Interviewer: The target is a NIPSNAP family protein from an Acidimicrobiia bacterium: MAFYEYRRYQVVHGRMEELKDRFAEATIPMWKKAGIEPVAFFEPRIGDPNVLHYLLKWDDLGRREEIWEAFRVNPEWAAARKKSEENGPLLEGMTNEIWVPTDFSPMG

The starting binder is a nanobody, numbered sequentially along its chain: EVQLVESGGGLVQAGGSLRLSCAASGSIFDDATMGWYRQAPGKQRVVVASITDTGATNYSNSVKGRFTISRDNAKNTVYLQMNSLKPEDTAVYYCWLLQEFDDKYWGQGTQVTVSS

In silico complex, binder last:
Amino acid sequence: MAFYEYRRYQVVHGRMEELKDRFAEATIPMWKKAGIEPVAFFEPRIGDPNVLHYLLKWDDLGRREEIWEAFRVNPEWAAARKKSEENGPLLEGMTNEIWVPTDFSPMG
Amino acid sequence: EVQLVESGGGLVQAGGSLRLSCAASGSIFDDATMGWYRQAPGKQRVVVASITDTGATNYSNSVKGRFTISRDNAKNTVYLQMNSLKPEDTAVYYCWLLQEFDDKYWGQGTQVTVSS
């Protein structure tokens, strides 16, 4: 059974493009090497323009915990994060939820 | 595991000053952005100030010039120096640590009350 992790990033006003650049150039390539599977990323067309919404896919939540622990201490990630935030933080916060698809979900 | 312990809140007259402290315990402090939210009665929590592990800062417009966030990485502690306090600064102030992995590192809050 697949688990989907919804993540909501509250972005510092004016810094969304810097965040998107970090995702495209550093975060997503590093995640793929680490075994983190990104599904989709969305900016609101209507809603709060300073929020980035995205989904990750997990086959096993125990494996998720192991992968995040390893990624937390990855020096390549630390360097990318520090470079992206040399002029201040990119984020004001984040929230996450773990979702299980319903039987009628096309993406299931 | 990271735990956050706030101190320094209290009652102060308008125009006065307070210094909030937040000590983080645990092994992950060195690479985390830390900051302060506040929540006034009946309102949502809003960001006040934040500081990266290298010392880069961000402030809300309502406190810029009056509040200063600083960080002592040797003590795993972040500080908020609040000057020229106004009644609208009255709120519960929450320390916060962001790691971009899970949303679970918040303190219990400390009350700041500014009398006119």
């Amino acid at each position: 059974m697949a688990f989907y992790e919804y993540r909501r990033y509250q972005v510092v006003h004016g810094r969304m493009e810097e965040l998107k650049d970090r995702f495209a150039e550093a975060t997503i390539p590093m995640w793929k090497k680490a075994g983190i599977e990104p599904v989709a990323f969305f900016e609101p067309r209507i809603g709060d323009p300073n929020v980035l919404h995205y989904l990750l896919k997990w086959d096993d939540l125990g494996r998720r915990e192991e992968i995040w622990e390893a990624f937390r201490v990855n020096p390549e990630w630390a360097a990318a994060r520090k470079k992206s935030e040399e002029n201040g933080p990119l984020l004001e916060g984040m929230t996450n939820e773990i979702w299980v698809p319903t039987d009628f979900s096309p993406m299931g | 595991e990271v735990q956050l312990v706030e101190s320094g809140g209290g009652l102060v007259q308008a125009g006065g000053s307070l210094r909030l402290s937040c000590a983080a315990s645990g092994s992950i402090f060195d690479d985390a952005t830390m900051g302060w939210y506040r929540q006034a009665p009946g309102k949502q929590r809003v960001v006040v100030a934040s500081i990266t592990d290298t010392g880069a800062t961000n402030y809300s417009n309502s406190v810029k010039g009056r509040f200063t966030i600083s960080r002592d990485n040797a003590k795993n502690t972040v500080y908020l120096q609040m000057n020229s306090l106004k009644p609208e600064d009255t709120a519960v102030y929450y320390c916060w640590l962001l790691q971009e992995f899970d949303d679970k590192y918040w303190g219990q809050g400390t009350q700041v009350t500014v009398s006119s």

Where do they meet?

Designer: The binder's CDR1 and CDR2 loops face target helices and the loop around Pro89. CDR3 reaches the target's aromatic Trp68 and Phe71 and its strands bearing Arg7 and Glu92 to Asn96. Every structure and binding effect discussed here is computed, not measured.

Interviewer: What does D102T do?

Designer: In CDR3, Asp102 forms a salt bridge with target Arg64 and a hydrogen bond with Asn96, but lies near Glu5. Predicted affinity rises, making this variant the current lead. Thr102 only grazes target Met94, while binder Phe101 gains packing against target Trp31 and Trp77. Relieving repulsion from Glu5 may outweigh the lost bonds.

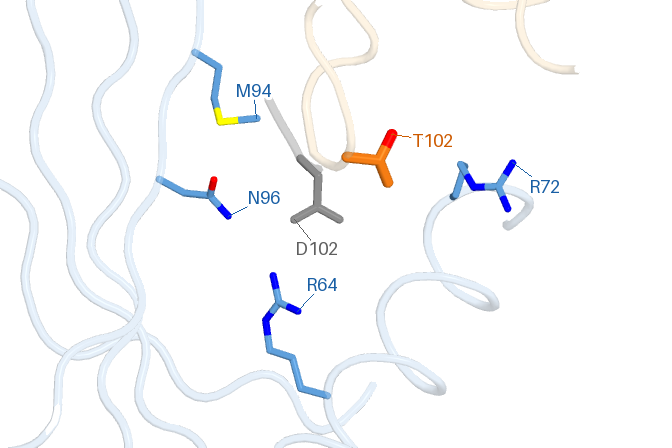
D102T is shown with the old side chain gray, the new one orange, and target Arg64, Met94 and Asn96 blue. Throughout, dashed lines are the polar contacts of just the one model drawn; the text counts only contacts that most of the models share.

Interviewer: And T33V, in CDR1?

Designer: Thr33 rests against target Pro89. The substitution is predicted to boost binding and is kept. Valine touches the same proline, and binder Leu98 picks up target Met94, though these contacts offer no clear explanation.

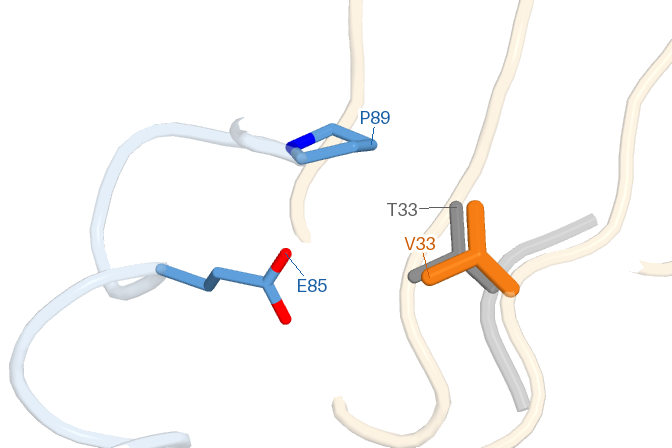
T33V appears with target Glu85 and Pro89.

Interviewer: What about K104Q?

Designer: Lys104 of CDR3 hydrogen-bonds to the target backbone at Glu92 and touches Gly93. This variant is superior by the score and becomes the current lead. Glutamine bonds to the backbones of both Glu92 and Met94, probably because its amide can both donate and accept along a strand edge.

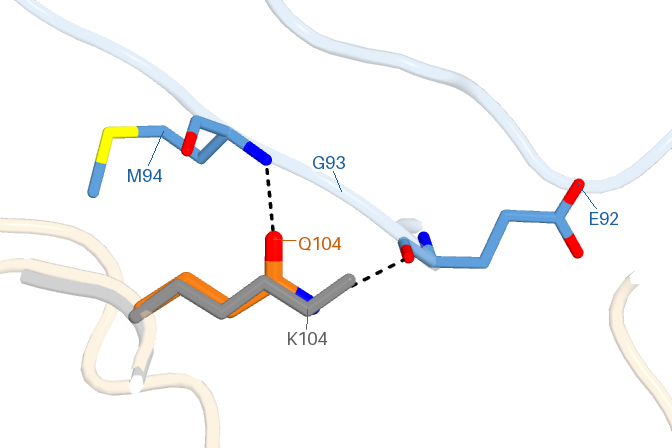
K104Q is shown with target Glu92, Gly93 and Met94.

Interviewer: How do F101E and D103M fare together?

Designer: Phe101 sits among target Trp31, Trp68, Phe71 and Trp77, its backbone bonded to Arg7, while Asp103 skims target Met94 and Asn96. Predicted affinity falls sharply. Glu101 turns to target Tyr9 and Arg22, near the like-charged Glu85, and Met103 makes little contact. Vacating the aromatic pocket is the likely cost, although the two effects cannot be separated.

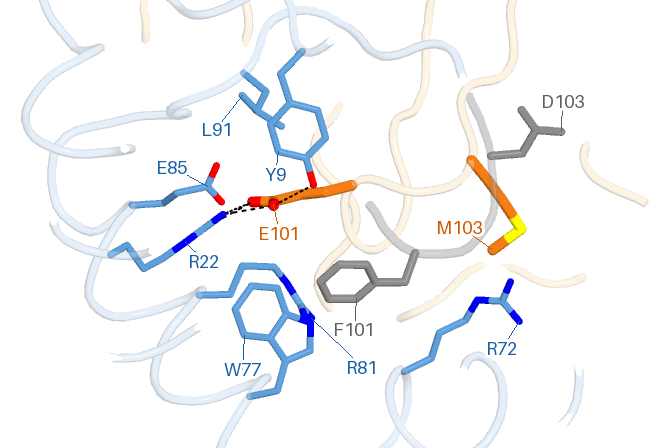
F101E and D103M appear with target Tyr9, Arg22 and Glu85, the old binder overlaid on the new pose.

Interviewer: What happens with D31W?

Designer: Asp31 of CDR1 leans on target Arg81. Predicted affinity is about level, so the current lead stays. The tryptophan adds packing and a hydrogen bond to target Arg72, but binder Glu100 and Gln104 each lose a bond, perhaps cancelling the gain.

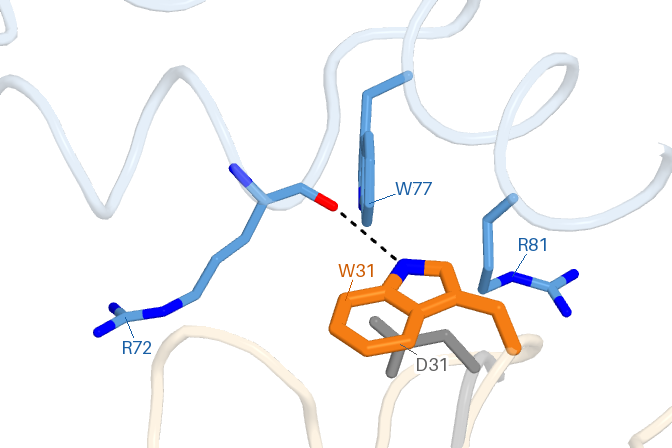
D31W is drawn with target Arg72, Trp77 and Arg81.

Interviewer: And L98P?

Designer: Leu98, in CDR3, lies against target Gly93 and Met94. The variant is far inferior by the score, and its position on the target is too uncertain to describe. Proline lacks a backbone NH and may distort the base of the loop.

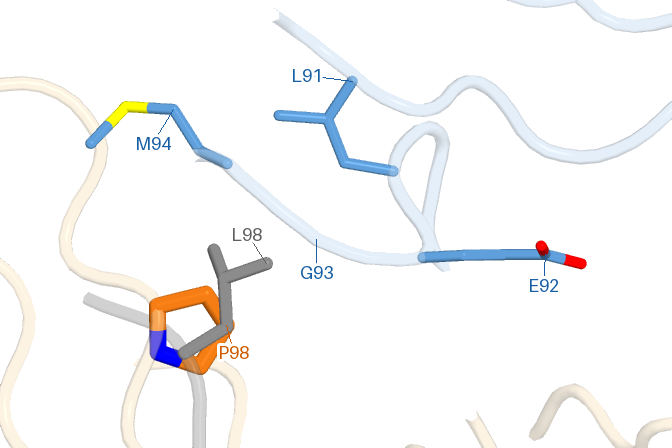
L98P is shown with target Leu91 through Met94.

Interviewer: What does A56K change?

Designer: Ala56 of CDR2 brushes the target from Glu85 to Pro89. Predicted binding hardly moves, and alanine stays. Lysine hydrogen-bonds to the backbone of target Glu86, possibly gaining too little to pay for ordering its flexible side chain.

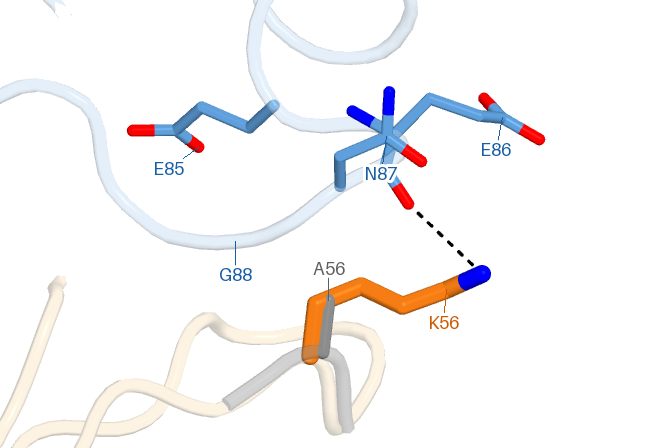
A56K appears with target Glu85 through Gly88.

Interviewer: How about D53R with L98Y?

Designer: Asp53 of CDR2 pairs with target Arg81, and Leu98 covers target Gly93 and Met94. The combination is predicted to diminish binding greatly. Arg53 finds no lasting partner, while Tyr98 contacts target Leu91 and Met94. Repulsion from Arg81, tyrosine's bulk, or both could be responsible.

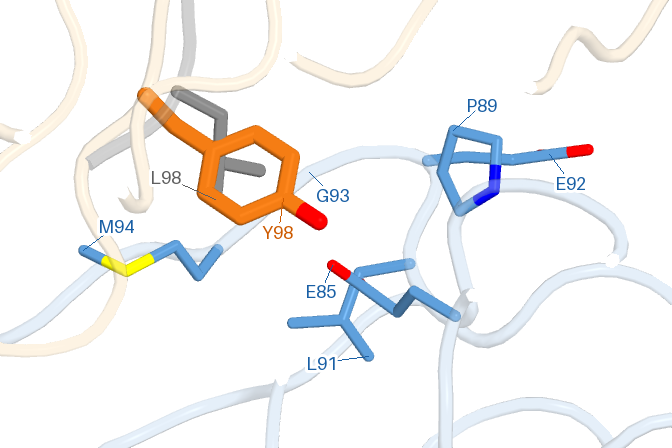
L98Y is drawn with target Leu91, Gly93 and Met94.

Interviewer: And D53T with N58S?

Designer: Asp53 has that salt bridge, while Asn58, also in CDR2, grazes target Val12, Pro89 and Glu92. The variant is comparable by the score and is not kept. Thr53 loses the bridge and Ser58 remains peripheral, but binder Asp31 now pairs with target Arg81, which may compensate.

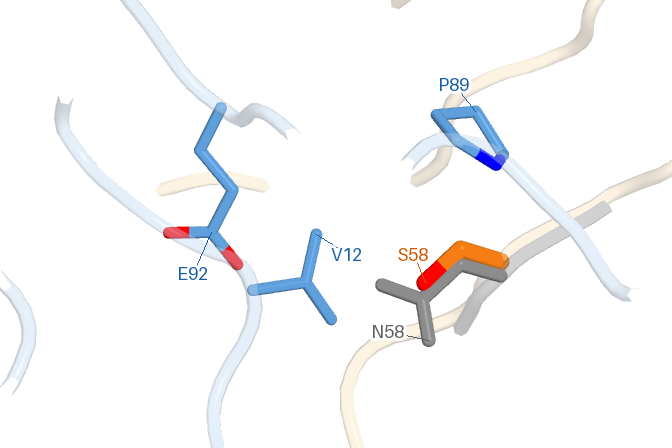
N58S is shown with target Val12, Pro89 and Glu92.

Interviewer: What if L98Y comes with F101Q?

Designer: Leu98 lies on the target strand, and Phe101 fills the aromatic pocket. Predicted affinity falls. Tyr98 again meets target Leu91 and Met94. Gln101 stays in the pocket but loses target Trp31 and the bond to Arg7. A polar amide probably suits those rings poorly, though tyrosine may share the blame.

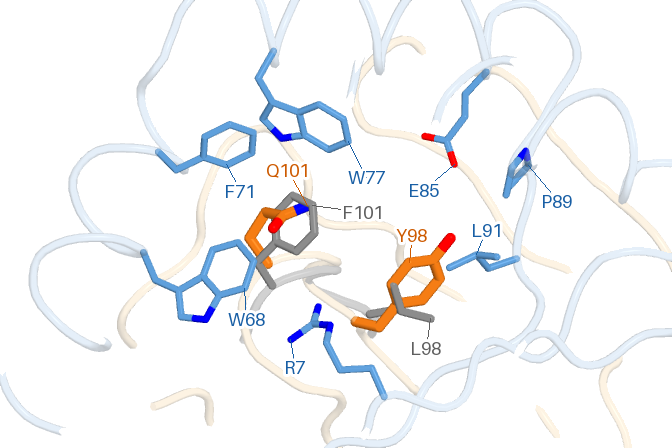
F101Q and L98Y appear with target Trp68, Phe71, Trp77 and Leu91.

Interviewer: What comes of D31N plus F101M?

Designer: Asp31 touches target Arg81, and Phe101 has its aromatic neighbours. Predicted affinity is essentially unchanged, so neither substitution is adopted. Asn31 bonds to Arg81 through its own backbone, and Met101 contacts the same rings as phenylalanine. This suggests the pocket needs a hydrophobic occupant, not necessarily an aromatic one.

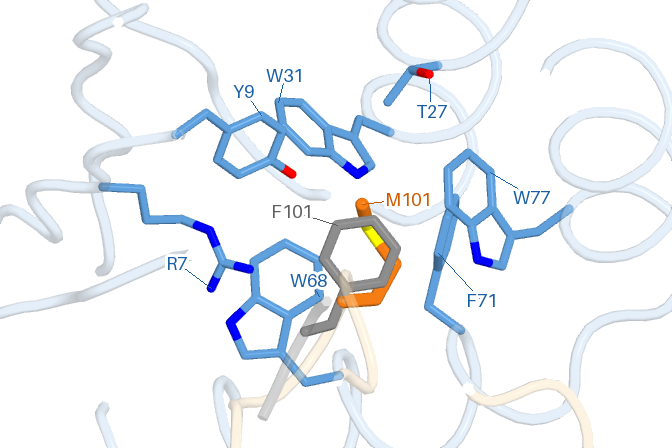
F101M is drawn with target Trp31, Trp68, Phe71 and Trp77.

Interviewer: And F29D?

Designer: Phe29 of CDR1 rests on target Arg72. By the score, the variant roughly ties the current lead, which stands. Aspartate scarcely reaches Arg72, so that packing seems dispensable, or is offset by binder Asp31 pairing with target Arg81.

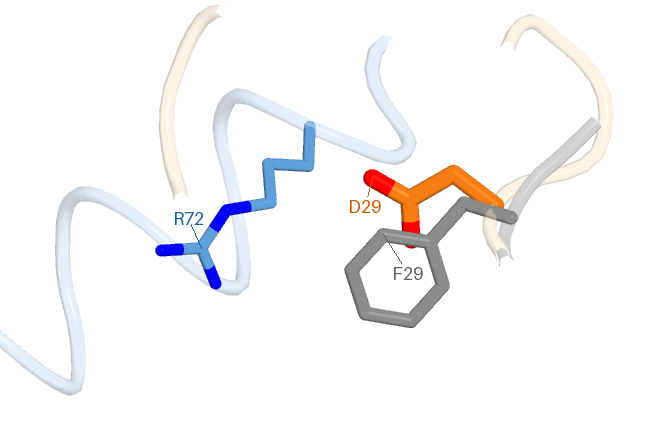
F29D is shown with target Arg72.

Interviewer: What does D103P do?

Designer: Asp103 lightly contacts target Met94 and Asn96. The substitution is predicted to diminish binding. Proline keeps those light contacts, so they don't explain the drop; its rigid backbone may strain CDR3.

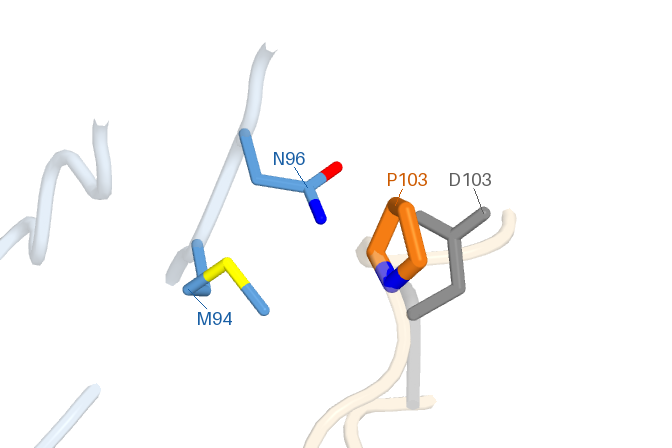
D103P appears with target Met94 and Asn96.

Interviewer: How does D53N fare?

Designer: Asp53 bridges to target Arg81. Predicted affinity holds about steady, and aspartate stays. Asparagine makes no stable contact, but binder Asp31 again takes over the bridge, plausibly covering the loss.

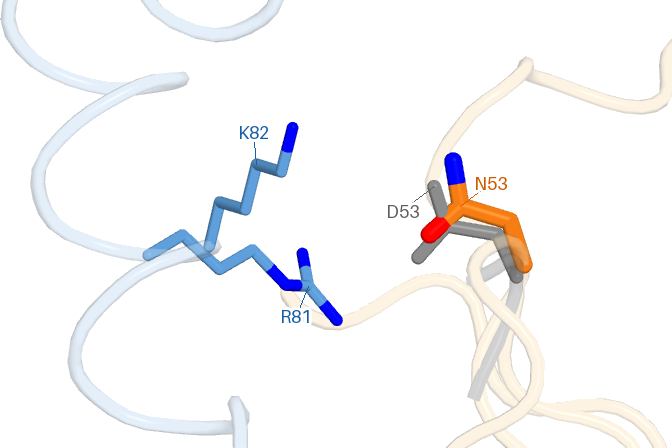
D53N is drawn with target Arg81 and Lys82.

Interviewer: And D103S?

Designer: Asp103, as before, skims target Met94 and Asn96. The variant is about equal by the score and is set aside. Serine just brushes Met94, suggesting that the charge here matters little.

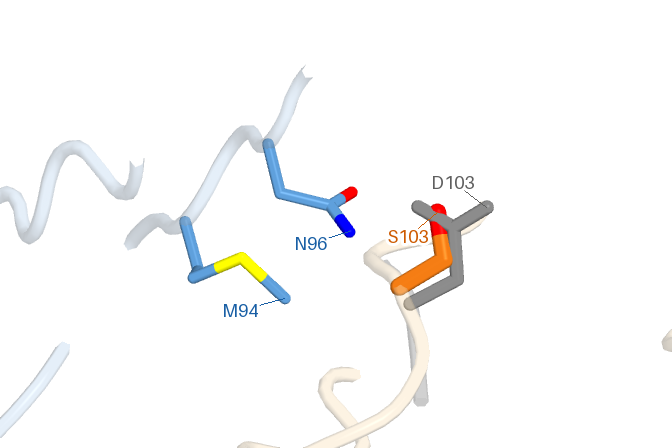
D103S is shown with target Met94 and Asn96.

Interviewer: What about M34V with F101I?

Designer: Met34 of CDR1 has no consistent target contact, while Phe101 occupies the pocket. Predicted affinity rises, and both substitutions enter the current lead. Val34 also stays off the target. Ile101 keeps the backbone bond to target Arg7 and nestles against Trp68, Phe71, Arg72 and Trp77. Its branched shape may fit well, but Val34 could contribute by adjusting the binder's loops.

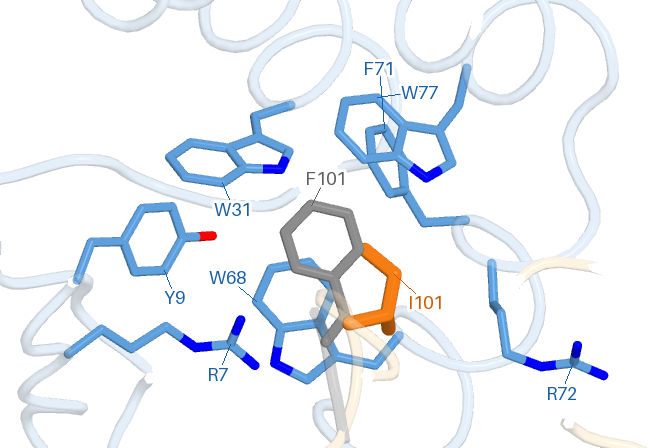
F101I appears with target Arg7, Trp68, Phe71, Arg72 and Trp77.

Interviewer: And the reversal V33T?

Designer: Val33 lies against target Pro89. Predicted binding is much the same, so valine remains. Threonine keeps that contact, and valine's earlier advantage may depend on the surrounding sequence.

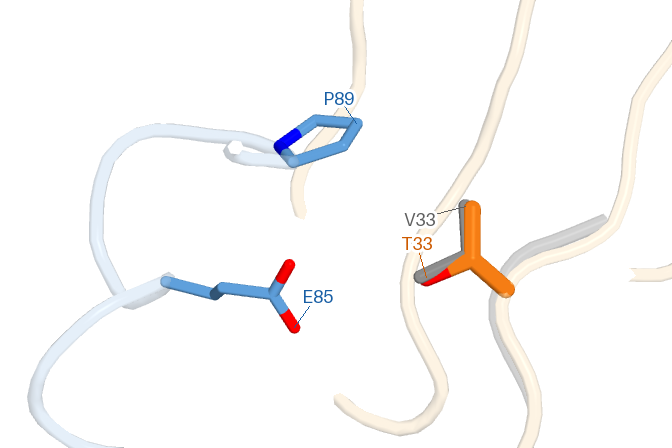
V33T is drawn with target Glu85 and Pro89.

Interviewer: Which design comes out best overall?

Designer: The one carrying T33V, M34V, F101I, D102T and K104Q, which has a confidently modelled interface and is far superior to the start by the score: EVQLVESGGGLVQAGGSLRLSCAASGSIFDDAVVGWYRQAPGKQRVVVASITDTGATNYSNSVKGRFTISRDNAKNTVYLQMNSLKPEDTAVYYCWLLQEITDQYWGQGTQVTVSS

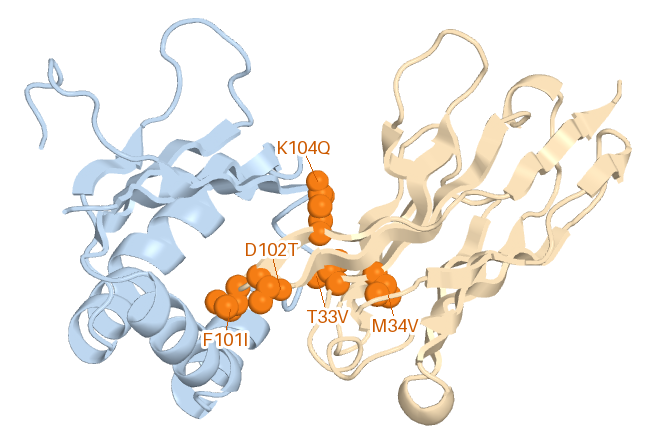
The whole final complex shows the target pale blue, the binder pale orange, and side chains that differ from the start as orange spheres.

Interviewer: What does this target want from a binder?

Designer: The predictions favor an interface centred on CDR3. That means a hydrophobic residue at 101 for the aromatic pocket, leucine at 98 against target Leu91 and Met94, neutral threonine over aspartate at 102, and glutamine at 104 to bond with the strand backbone. Binder Glu100 engages target Arg7, Tyr9 and Arg22, though no variant tests it. Outside CDR3, they favor a small branched residue at 33 against target Pro89 and apparently an aspartate, at 53 or 31, within reach of target Arg81.

Binder positions 29, 31, 56 and 58 tolerate the substitutions tried. The predictions argue against proline at 98 or 103 and, on the weaker evidence of paired substitutions, against arginine at 53, tyrosine at 98, and charged or polar side chains at 101.